# Designing an antibody Fv against a Roadblock/LAMTOR2 protein

The target is a Roadblock/LAMTOR2 domain-containing protein from Chloroflexota, possibly just one domain of it.

Target sequence: MPLPLDKLMHDLATYLRTPLDVVHDVYTLTVPLPGARFQVVSATIRPDHEGHQLIDFVSGVGQVYRGLDPWYLLAMNDKTMFCRVAVVRQMIFVVASQLLDTAQPQEVLIMLREVATTADRLEEQLFARDEN

Starting Fv: VH: DVQLQESGPSLVKPSQTLSLTCSVTGDSVSKNGFSWIRKFPGNRLEYMGFVDHNGDTFYNPSLKSRISITRDTSKNQYYLDLNSVTTEDTATYYCANSGLKYWGQGTLVTVSA VL: DIVLTQSPATLSVTPGNSVSLSCRASQSIDDYLHWYQQKSHESPRLLIKYADSLMSGIPSRFSGSGSGTDFTLSINSVETEDFGMYFCQQSDTDPFTFGGGTKLEIK

This is the structural model for those sequences.
Amino acid sequence: MPLPLDKLMHDLATYLRTPLDVVHDVYTLTVPLPGARFQVVSATIRPDHEGHQLIDFVSGVGQVYRGLDPWYLLAMNDKTMFCRVAVVRQMIFVVASQLLDTAQPQEVLIMLREVATTADRLEEQLFARDEN
Amino acid sequence: DVQLQESGPSLVKPSQTLSLTCSVTGDSVSKNGFSWIRKFPGNRLEYMGFVDHNGDTFYNPSLKSRISITRDTSKNQYYLDLNSVTTEDTATYYCANSGLKYWGQGTLVTVSA
Amino acid sequence: DIVLTQSPATLSVTPGNSVSLSCRASQSIDDYLHWYQQKSHESPRLLIKYADSLMSGIPSRFSGSGSGTDFTLSINSVETEDFGMYFCQQSDTDPFTFGGGTKLEIK
Repeated sequence: MPLPLDKLMHDLATYLRTPLDVVHDVYTLTVPLPGARFQVVSATIRPDHEGHQLIDFVSGVGQVYRGLDPWYLLAMNDKTMFCRVAVVRQMIFVVASQLLDTAQPQEVLIMLREVATTADRLEEQLFARDEN
Repeated sequence: DVQLQESGPSLVKPSQTLSLTCSVTGDSVSKNGFSWIRKFPGNRLEYMGFVDHNGDTFYNPSLKSRISITRDTSKNQYYLDLNSVTTEDTATYYCANSGLKYWGQGTLVTVSA
Repeated sequence: DIVLTQSPATLSVTPGNSVSLSCRASQSIDDYLHWYQQKSHESPRLLIKYADSLMSGIPSRFSGSGSGTDFTLSINSVETEDFGMYFCQQSDTDPFTFGGGTKLEIK
């Protein structure tokens, strides 16, 4: 039996010892990172056209600005294993997707940490701030 | 701009507790994590630990039984307590932000009888 | 703890020449390796983050490279202001650790 998203997200939040916030079917948690850093990641569900449920993990980085090098963002995508950097409506995001039906909690945790780590790094490198 | 400033005694006797304060401006100890680092004679740097945005701490295992890091969000300060010091704890102590980009100027603490 | 081994311990150079400083990690840290300069009586100054990203205000003669376990800081055409200690630091795993340092001195 696949895990419901609600149970998966609550189990992840418990493991990470971080609060889980649920608003309008969006699951949001704060992922702790080494050295007292952290990053907010949100999860939602979307179906594909065959009815399979996909988990989308998303973390925001910042707004596109004049002089941002898009080749730098593309180069980041060569370094990541599960997530990708995307620009949507002038906002930079780090995103990852996985089928809910086959999701293994340990693999989801690795993916979630990569989304958080990549977004935190990009925020620091592109915006010169330690905001999380 | 973020600024960090260490304060506290420069001389501590063995077996006492070393207590230091870091005053933070341009950032908030309630919103971000902050660290203590020390540099021994001979240029060896040691990461001591942090307090995060929730007030939770991590301590270097080498110091775990002796170290305590706390904060006061109303004063925007965080603190280092190192118990049962010996002459081996003589070092320059730095406070720094979580990314180790902003450092205080450092304070030399000598442990001597 | 992740051990960072810096070599050489001391590097003597005539201004105008180029140098490379090595940092090796005891396990893979991907590119979570950072370089600091520390001159006498000063706090550490961050030069390079994430192996190769030069910090704002740092001269372009500084560059970094490497991934995994082997990292290099390069200084092209050393200037007299560059002499001092250089440390690598990893942020892959708690606790953060530093290398033992390389002293860059005038030949």

The target site has two main parts. A strand-and-loop segment presents Thr30, Pro34, Gly35, Ala36, Arg37 and Phe38. A more polar, helical surface presents Tyr72, Lys79, Thr117, Arg121, Glu124 and Gln125, followed by loop residues Arg129 and Asp130.

Numbering is sequential along each chain. All structures and binding effects here are computed rather than measured. Each variant is built from and compared with the reference, the best design so far.

## Light-chain Asp94 to Tyr

Swapping Asp94 to Tyr in CDR-L3 is predicted to strongly destabilize the complex. The aspartate rests against target Pro34 and hydrogen-bonds to the Gly35 backbone, whereas the variant has no reliable pose. A bulky ring probably cannot reproduce that close polar fit.

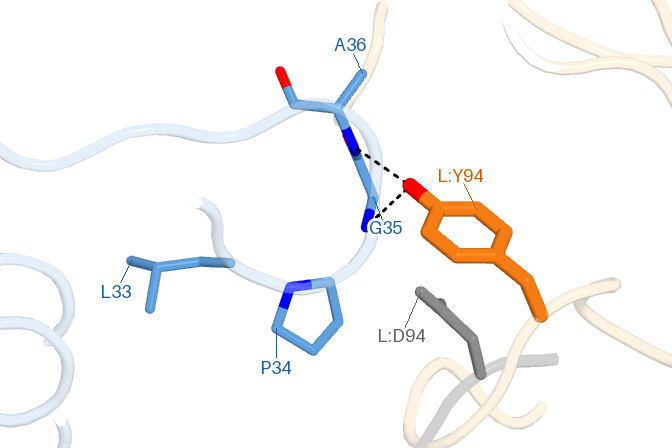
Light-chain Asp94 to Tyr near target Pro34 and Gly35, with the old side chain gray, the new one orange and target residues blue. These views use one predicted model apiece and draw its polar contacts as dashes; only those that persist from model to model count as bonds in the text.

## Heavy-chain Asn97 to Thr

Asn97 to Thr in CDR-H3 is predicted to destabilize the complex severely. The asparagine has no consistent target contact, yet with threonine the binding mode becomes uncertain. Contacts do not explain this; asparagine may support the loop's shape.

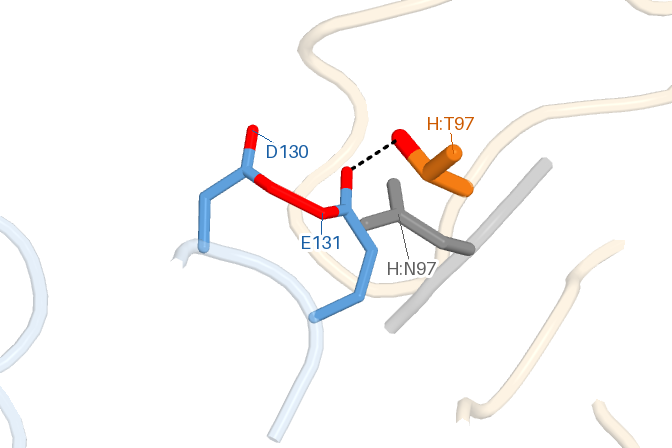
Heavy-chain Asn97 to Thr, with target Asp130 and Glu131.

## Heavy-chain Asn32 to Gln

A large destabilization is predicted for Asn32 to Gln in CDR-H1. This asparagine also lacks a steady target partner, but one extra methylene leaves the Fv without a dependable placement. The cause may lie within the loop.

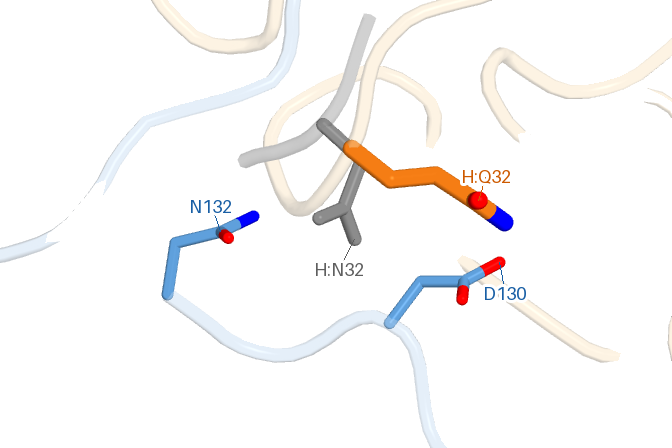
Heavy-chain Asn32 to Gln, overlaid on the reference pose, with target Asp130 and Asn132.

## Heavy-chain Phe50 to Ile

Phe50 to Ile in CDR-H2 is predicted to destabilize the complex. The ring lies against target Gly35 and Ala36, while isoleucine reaches only Ala36. The pose shifts, and heavy-chain Asp52 and Ser98 lose their Ala36 contacts, suggesting that the ring helps seat its neighbors.

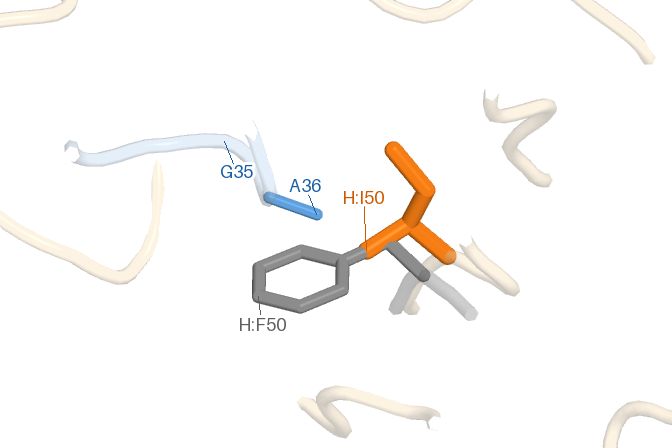
Heavy-chain Phe50 to Ile, with target Gly35 and Ala36.

## Heavy-chain Lys31 to Arg

With Lys31 to Arg in CDR-H1, predicted stability is essentially unchanged, and lysine stays. Both side chains are positive and only graze target Phe38, so there seems little to gain or lose.

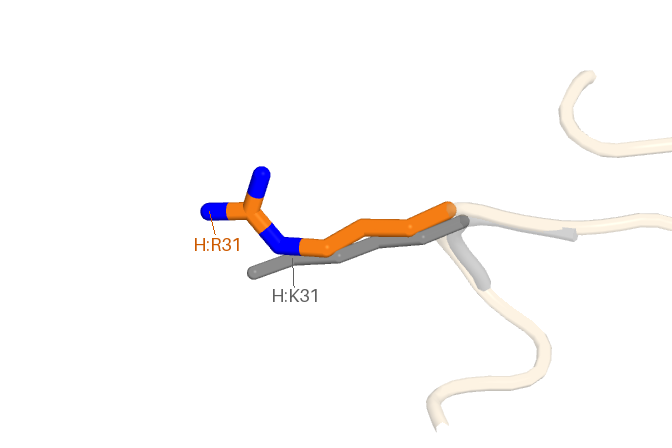
Heavy-chain Lys31 to Arg, with no target residue close enough to draw.

## Light-chain Tyr50 to Arg

The CDR-L2 swap Tyr50 to Arg is predicted to greatly destabilize the complex. Tyrosine sits against target Arg121 and Gln125 and hydrogen-bonds to Glu124. Arginine yields no convincing pose, plausibly because the ring's fit is lost and a positive charge arrives beside Arg121.

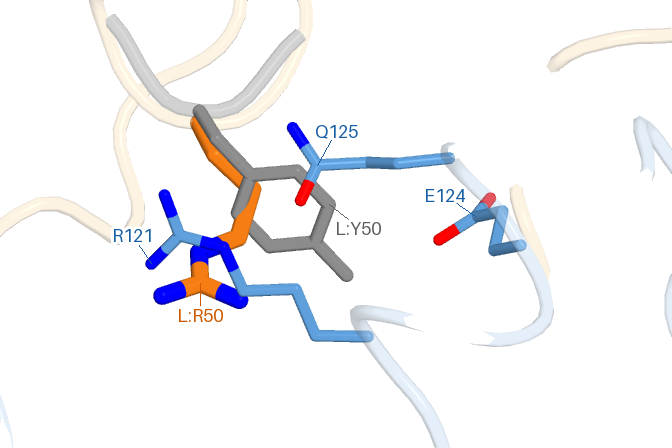
Light-chain Tyr50 to Arg, overlaid on the reference pose, with target Arg121, Glu124 and Gln125.

## Light-chain Phe96 to Leu

Phe96 to Leu in CDR-L3 is predicted to stabilize the complex, and this variant replaces the starting design as the reference. Both residues contact target Pro34 and Gly35. With the partners unchanged, the smaller, more flexible leucine may simply fit their contour better.

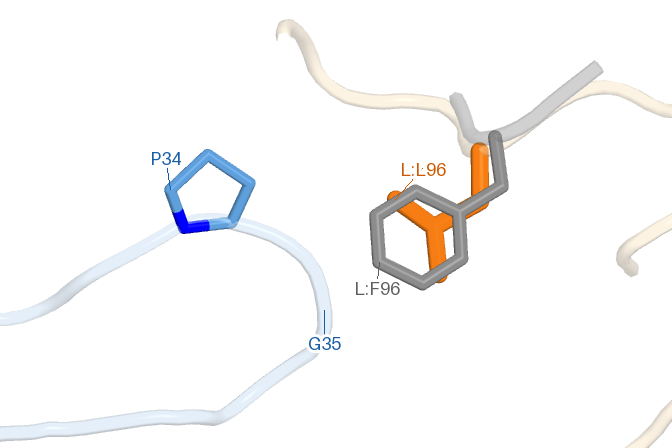
Light-chain Phe96 to Leu, with target Pro34 and Gly35.

## Heavy-chain Gly33 to Glu

Changing Gly33 to Glu in CDR-H1 is predicted to destabilize the complex sharply. Glycine just brushes target Ala36, and the glutamate variant cannot be placed reliably. There is probably too little room for a long side chain.

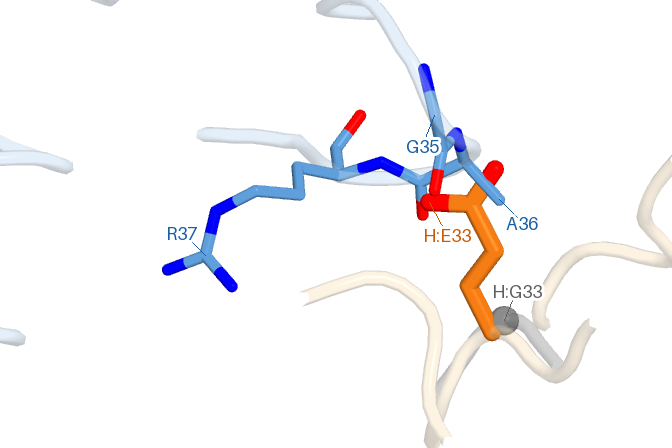
Heavy-chain Gly33 to Glu, overlaid on the reference pose, with target Gly35, Ala36 and Arg37.

## Heavy-chain Asp56 to Glu

Asp56 to Glu in CDR-H2 is predicted to be about neutral and is not kept. Aspartate scarcely reaches target Arg17, while the longer glutamate forms a salt bridge with it. At the interface's edge, the cost of shedding water and ordering side chains may cancel that attraction.

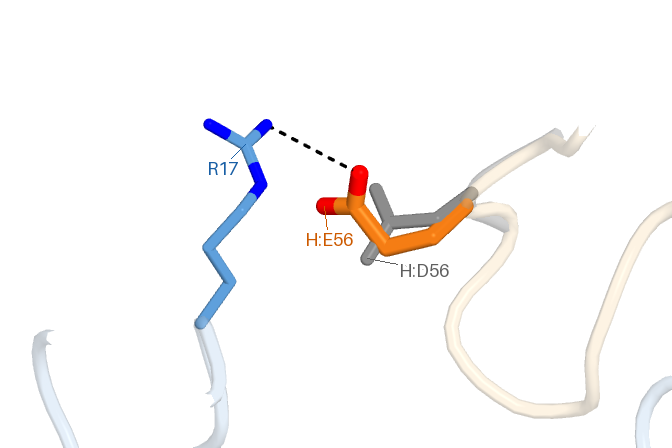
Heavy-chain Asp56 to Glu, with target Arg17.

## Light-chain Tyr50 to Asn

For Tyr50 to Asn, the prediction is a strongly destabilized complex. Tyrosine's contacts with target Arg121, Glu124 and Gln125 give way to an uncertain pose. Since neutral asparagine fares as poorly as arginine, losing the phenol ring is a likelier shared cause than charge.

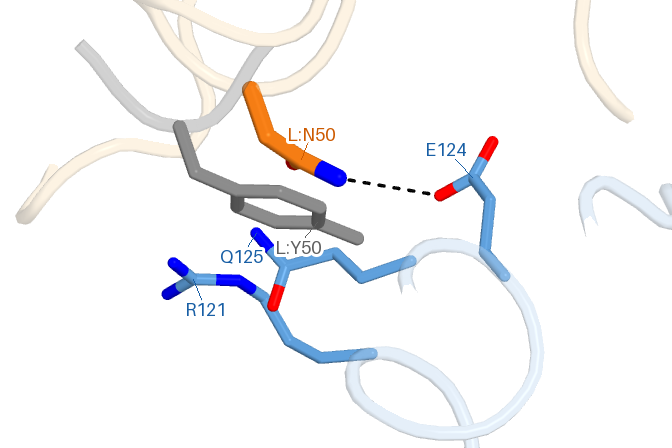
Light-chain Tyr50 to Asn, with target Arg121, Glu124 and Gln125.

## Light-chain Asp92 to Lys

Asp92 to Lys in CDR-L3 is predicted to stabilize the complex and joins light-chain Leu96 in the reference. Either residue only skims target Pro34, so direct contacts do not explain the gain. The charge reversal might improve longer-range electrostatics.

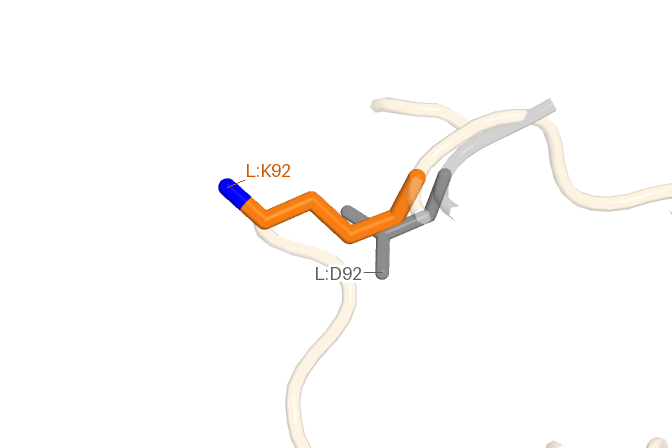
Light-chain Asp92 to Lys, with no target residue close enough to draw.

## Heavy-chain Ser98 to Asn

In CDR-H3, Ser98 to Asn is predicted to severely destabilize the complex. Serine nestles against target Ala36, but asparagine leaves no well-defined binding mode. Its larger amide may crowd this close approach.

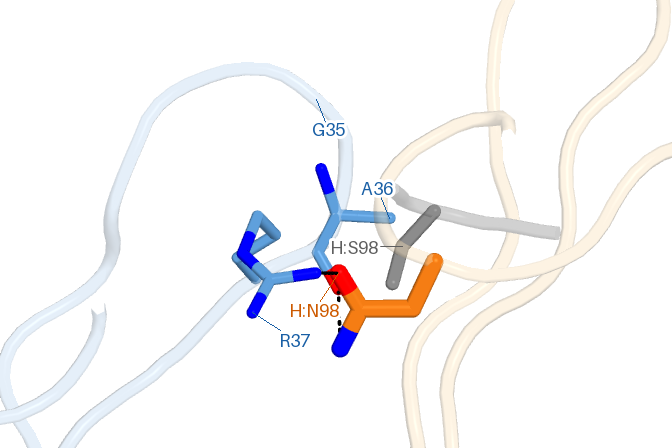
Heavy-chain Ser98 to Asn, with target Gly35, Ala36 and Arg37.

## Heavy-chain Asn32 to Tyr

Asn32 to Tyr is predicted to destabilize the complex. In the current reference, asparagine lightly touches target Phe38. Tyrosine makes fuller contact there, but heavy-chain Asp52 loses its contact with target Ala36. Together with the glutamine result, this suggests that asparagine maintains a local geometry that larger residues disturb.

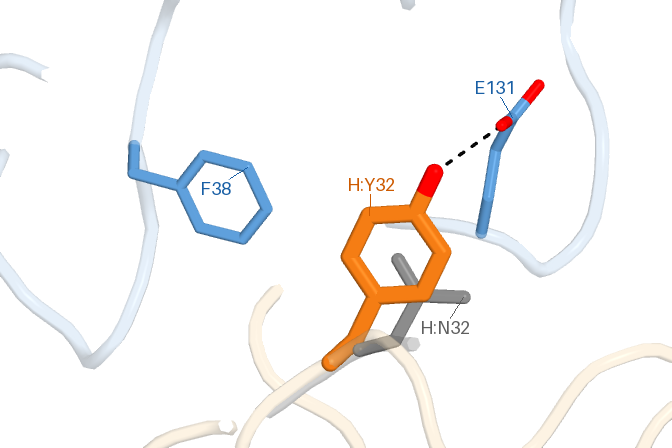
Heavy-chain Asn32 to Tyr, with target Phe38 and Glu131.

## Heavy-chain Gly33 to Met

Gly33 to Met brings a large predicted destabilization. Glycine's glancing contact with target Ala36 gives way to an unreliable pose. Nonpolar methionine thus behaves like charged glutamate, pointing to limited space or a backbone shape that needs glycine.

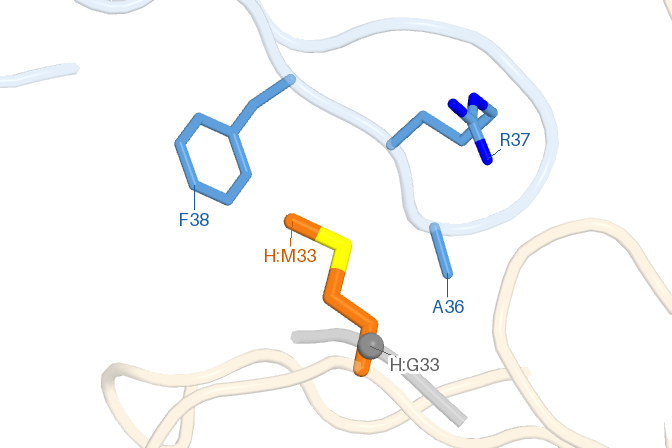
Heavy-chain Gly33 to Met, with target Ala36, Arg37 and Phe38.

## Light-chain Ser53 to Glu

Ser53 to Glu in CDR-L2 is predicted to stabilize the complex and is carried into the reference. Serine, hydrogen-bonded to target Gln125 at the start, only grazes it by this stage. Glutamate hydrogen-bonds to target Tyr72 and Gln125, leans on Tyr72 and forms a salt bridge with Arg121. Its reach and charge appear well matched to this polar cluster.

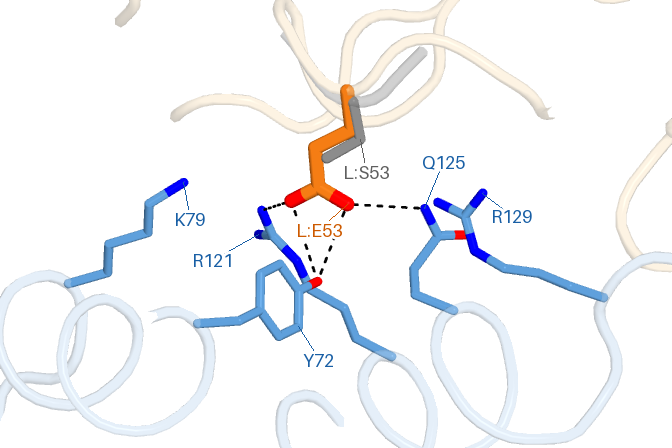
Light-chain Ser53 to Glu, with target Tyr72, Lys79, Arg121, Gln125 and Arg129.

## Heavy-chain Phe50 to Ile, revisited

On the updated reference, Phe50 to Ile is predicted to strongly destabilize the complex. This time isoleucine retains the ring's contacts with target Gly35 and Ala36, yet heavy-chain Asp52 and Ser98 again lose Ala36. The repeated loss supports the idea that phenylalanine organizes the surrounding interface.

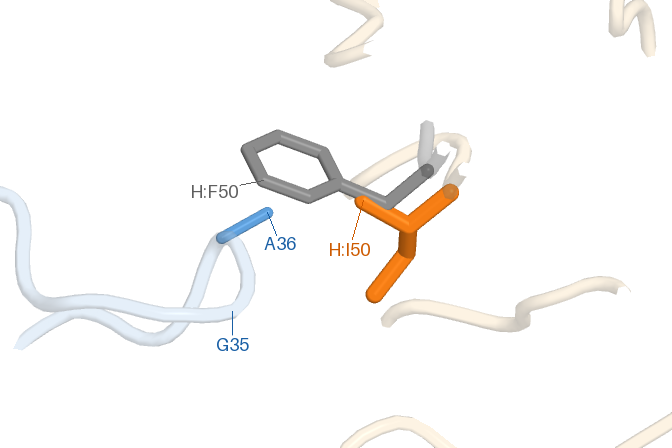
Heavy-chain Phe50 to Ile, with target Gly35 and Ala36.

## Light-chain Asp94 to Gly

Asp94 to Gly is predicted to destabilize the complex greatly. Without the aspartate that meets target Pro34 and bonds to the Gly35 backbone, no trustworthy pose emerges. Both removing and enlarging this side chain are costly, so its particular shape and polarity probably matter.

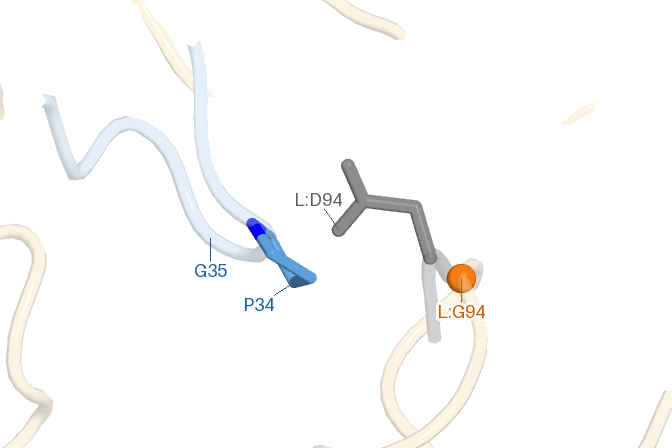
Light-chain Asp94 to Gly, overlaid on the reference pose, with target Pro34 and Gly35.

## The resulting design

The best design carries three light-chain swaps: Phe96 to Leu, Asp92 to Lys and Ser53 to Glu. Together they are predicted to greatly stabilize the complex relative to the start.

Final Fv: VH: DVQLQESGPSLVKPSQTLSLTCSVTGDSVSKNGFSWIRKFPGNRLEYMGFVDHNGDTFYNPSLKSRISITRDTSKNQYYLDLNSVTTEDTATYYCANSGLKYWGQGTLVTVSA VL: DIVLTQSPATLSVTPGNSVSLSCRASQSIDDYLHWYQQKSHESPRLLIKYADELMSGIPSRFSGSGSGTDFTLSINSVETEDFGMYFCQQSKTDPLTFGGGTKLEIK

Its confidently modelled interface also includes a hydrogen bond from heavy-chain Ser98 to target Arg37 and a salt bridge from heavy-chain Lys101 to target Asp130. Neither can be credited to a particular swap.

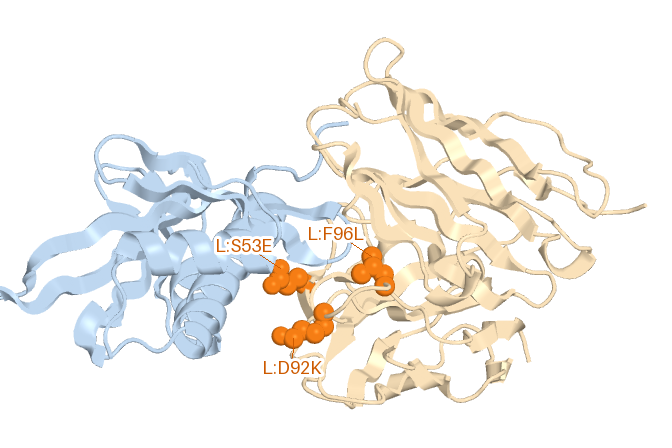
The whole final complex, with the target pale blue, the binder pale orange and side chains that differ from the start as orange spheres.

## What this target wants from a binder

Along target Pro34 to Phe38, the predictions favor a close fit. On the light chain, that means Asp94 for its hydrogen bond to the target backbone, and leucine over phenylalanine at position 96. On the heavy chain, it means aromatic Phe50 and small Gly33 and Ser98, with Asp52 and His53 adding contacts that no swap tests.

On the target helices, they favor aromatic rings and complementary charges from the light chain: Tyr50 across target Arg121, Glu124 and Gln125, and Glu53 reaching target Tyr72, Arg121 and Gln125. Untested light-chain residues complete this patch, with Asp31 pairing with target Lys79 and Arg121, Lys49 with Glu124, and Tyr32 resting on Thr117. At the periphery, lysine is preferred to aspartate at light-chain position 92.

The predictions argue against adding bulk near target Ala36, removing the ring at position 50 of either chain, or replacing light-chain Asp94. They also favor keeping heavy-chain Asn32 and Asn97, although these hardly meet the target.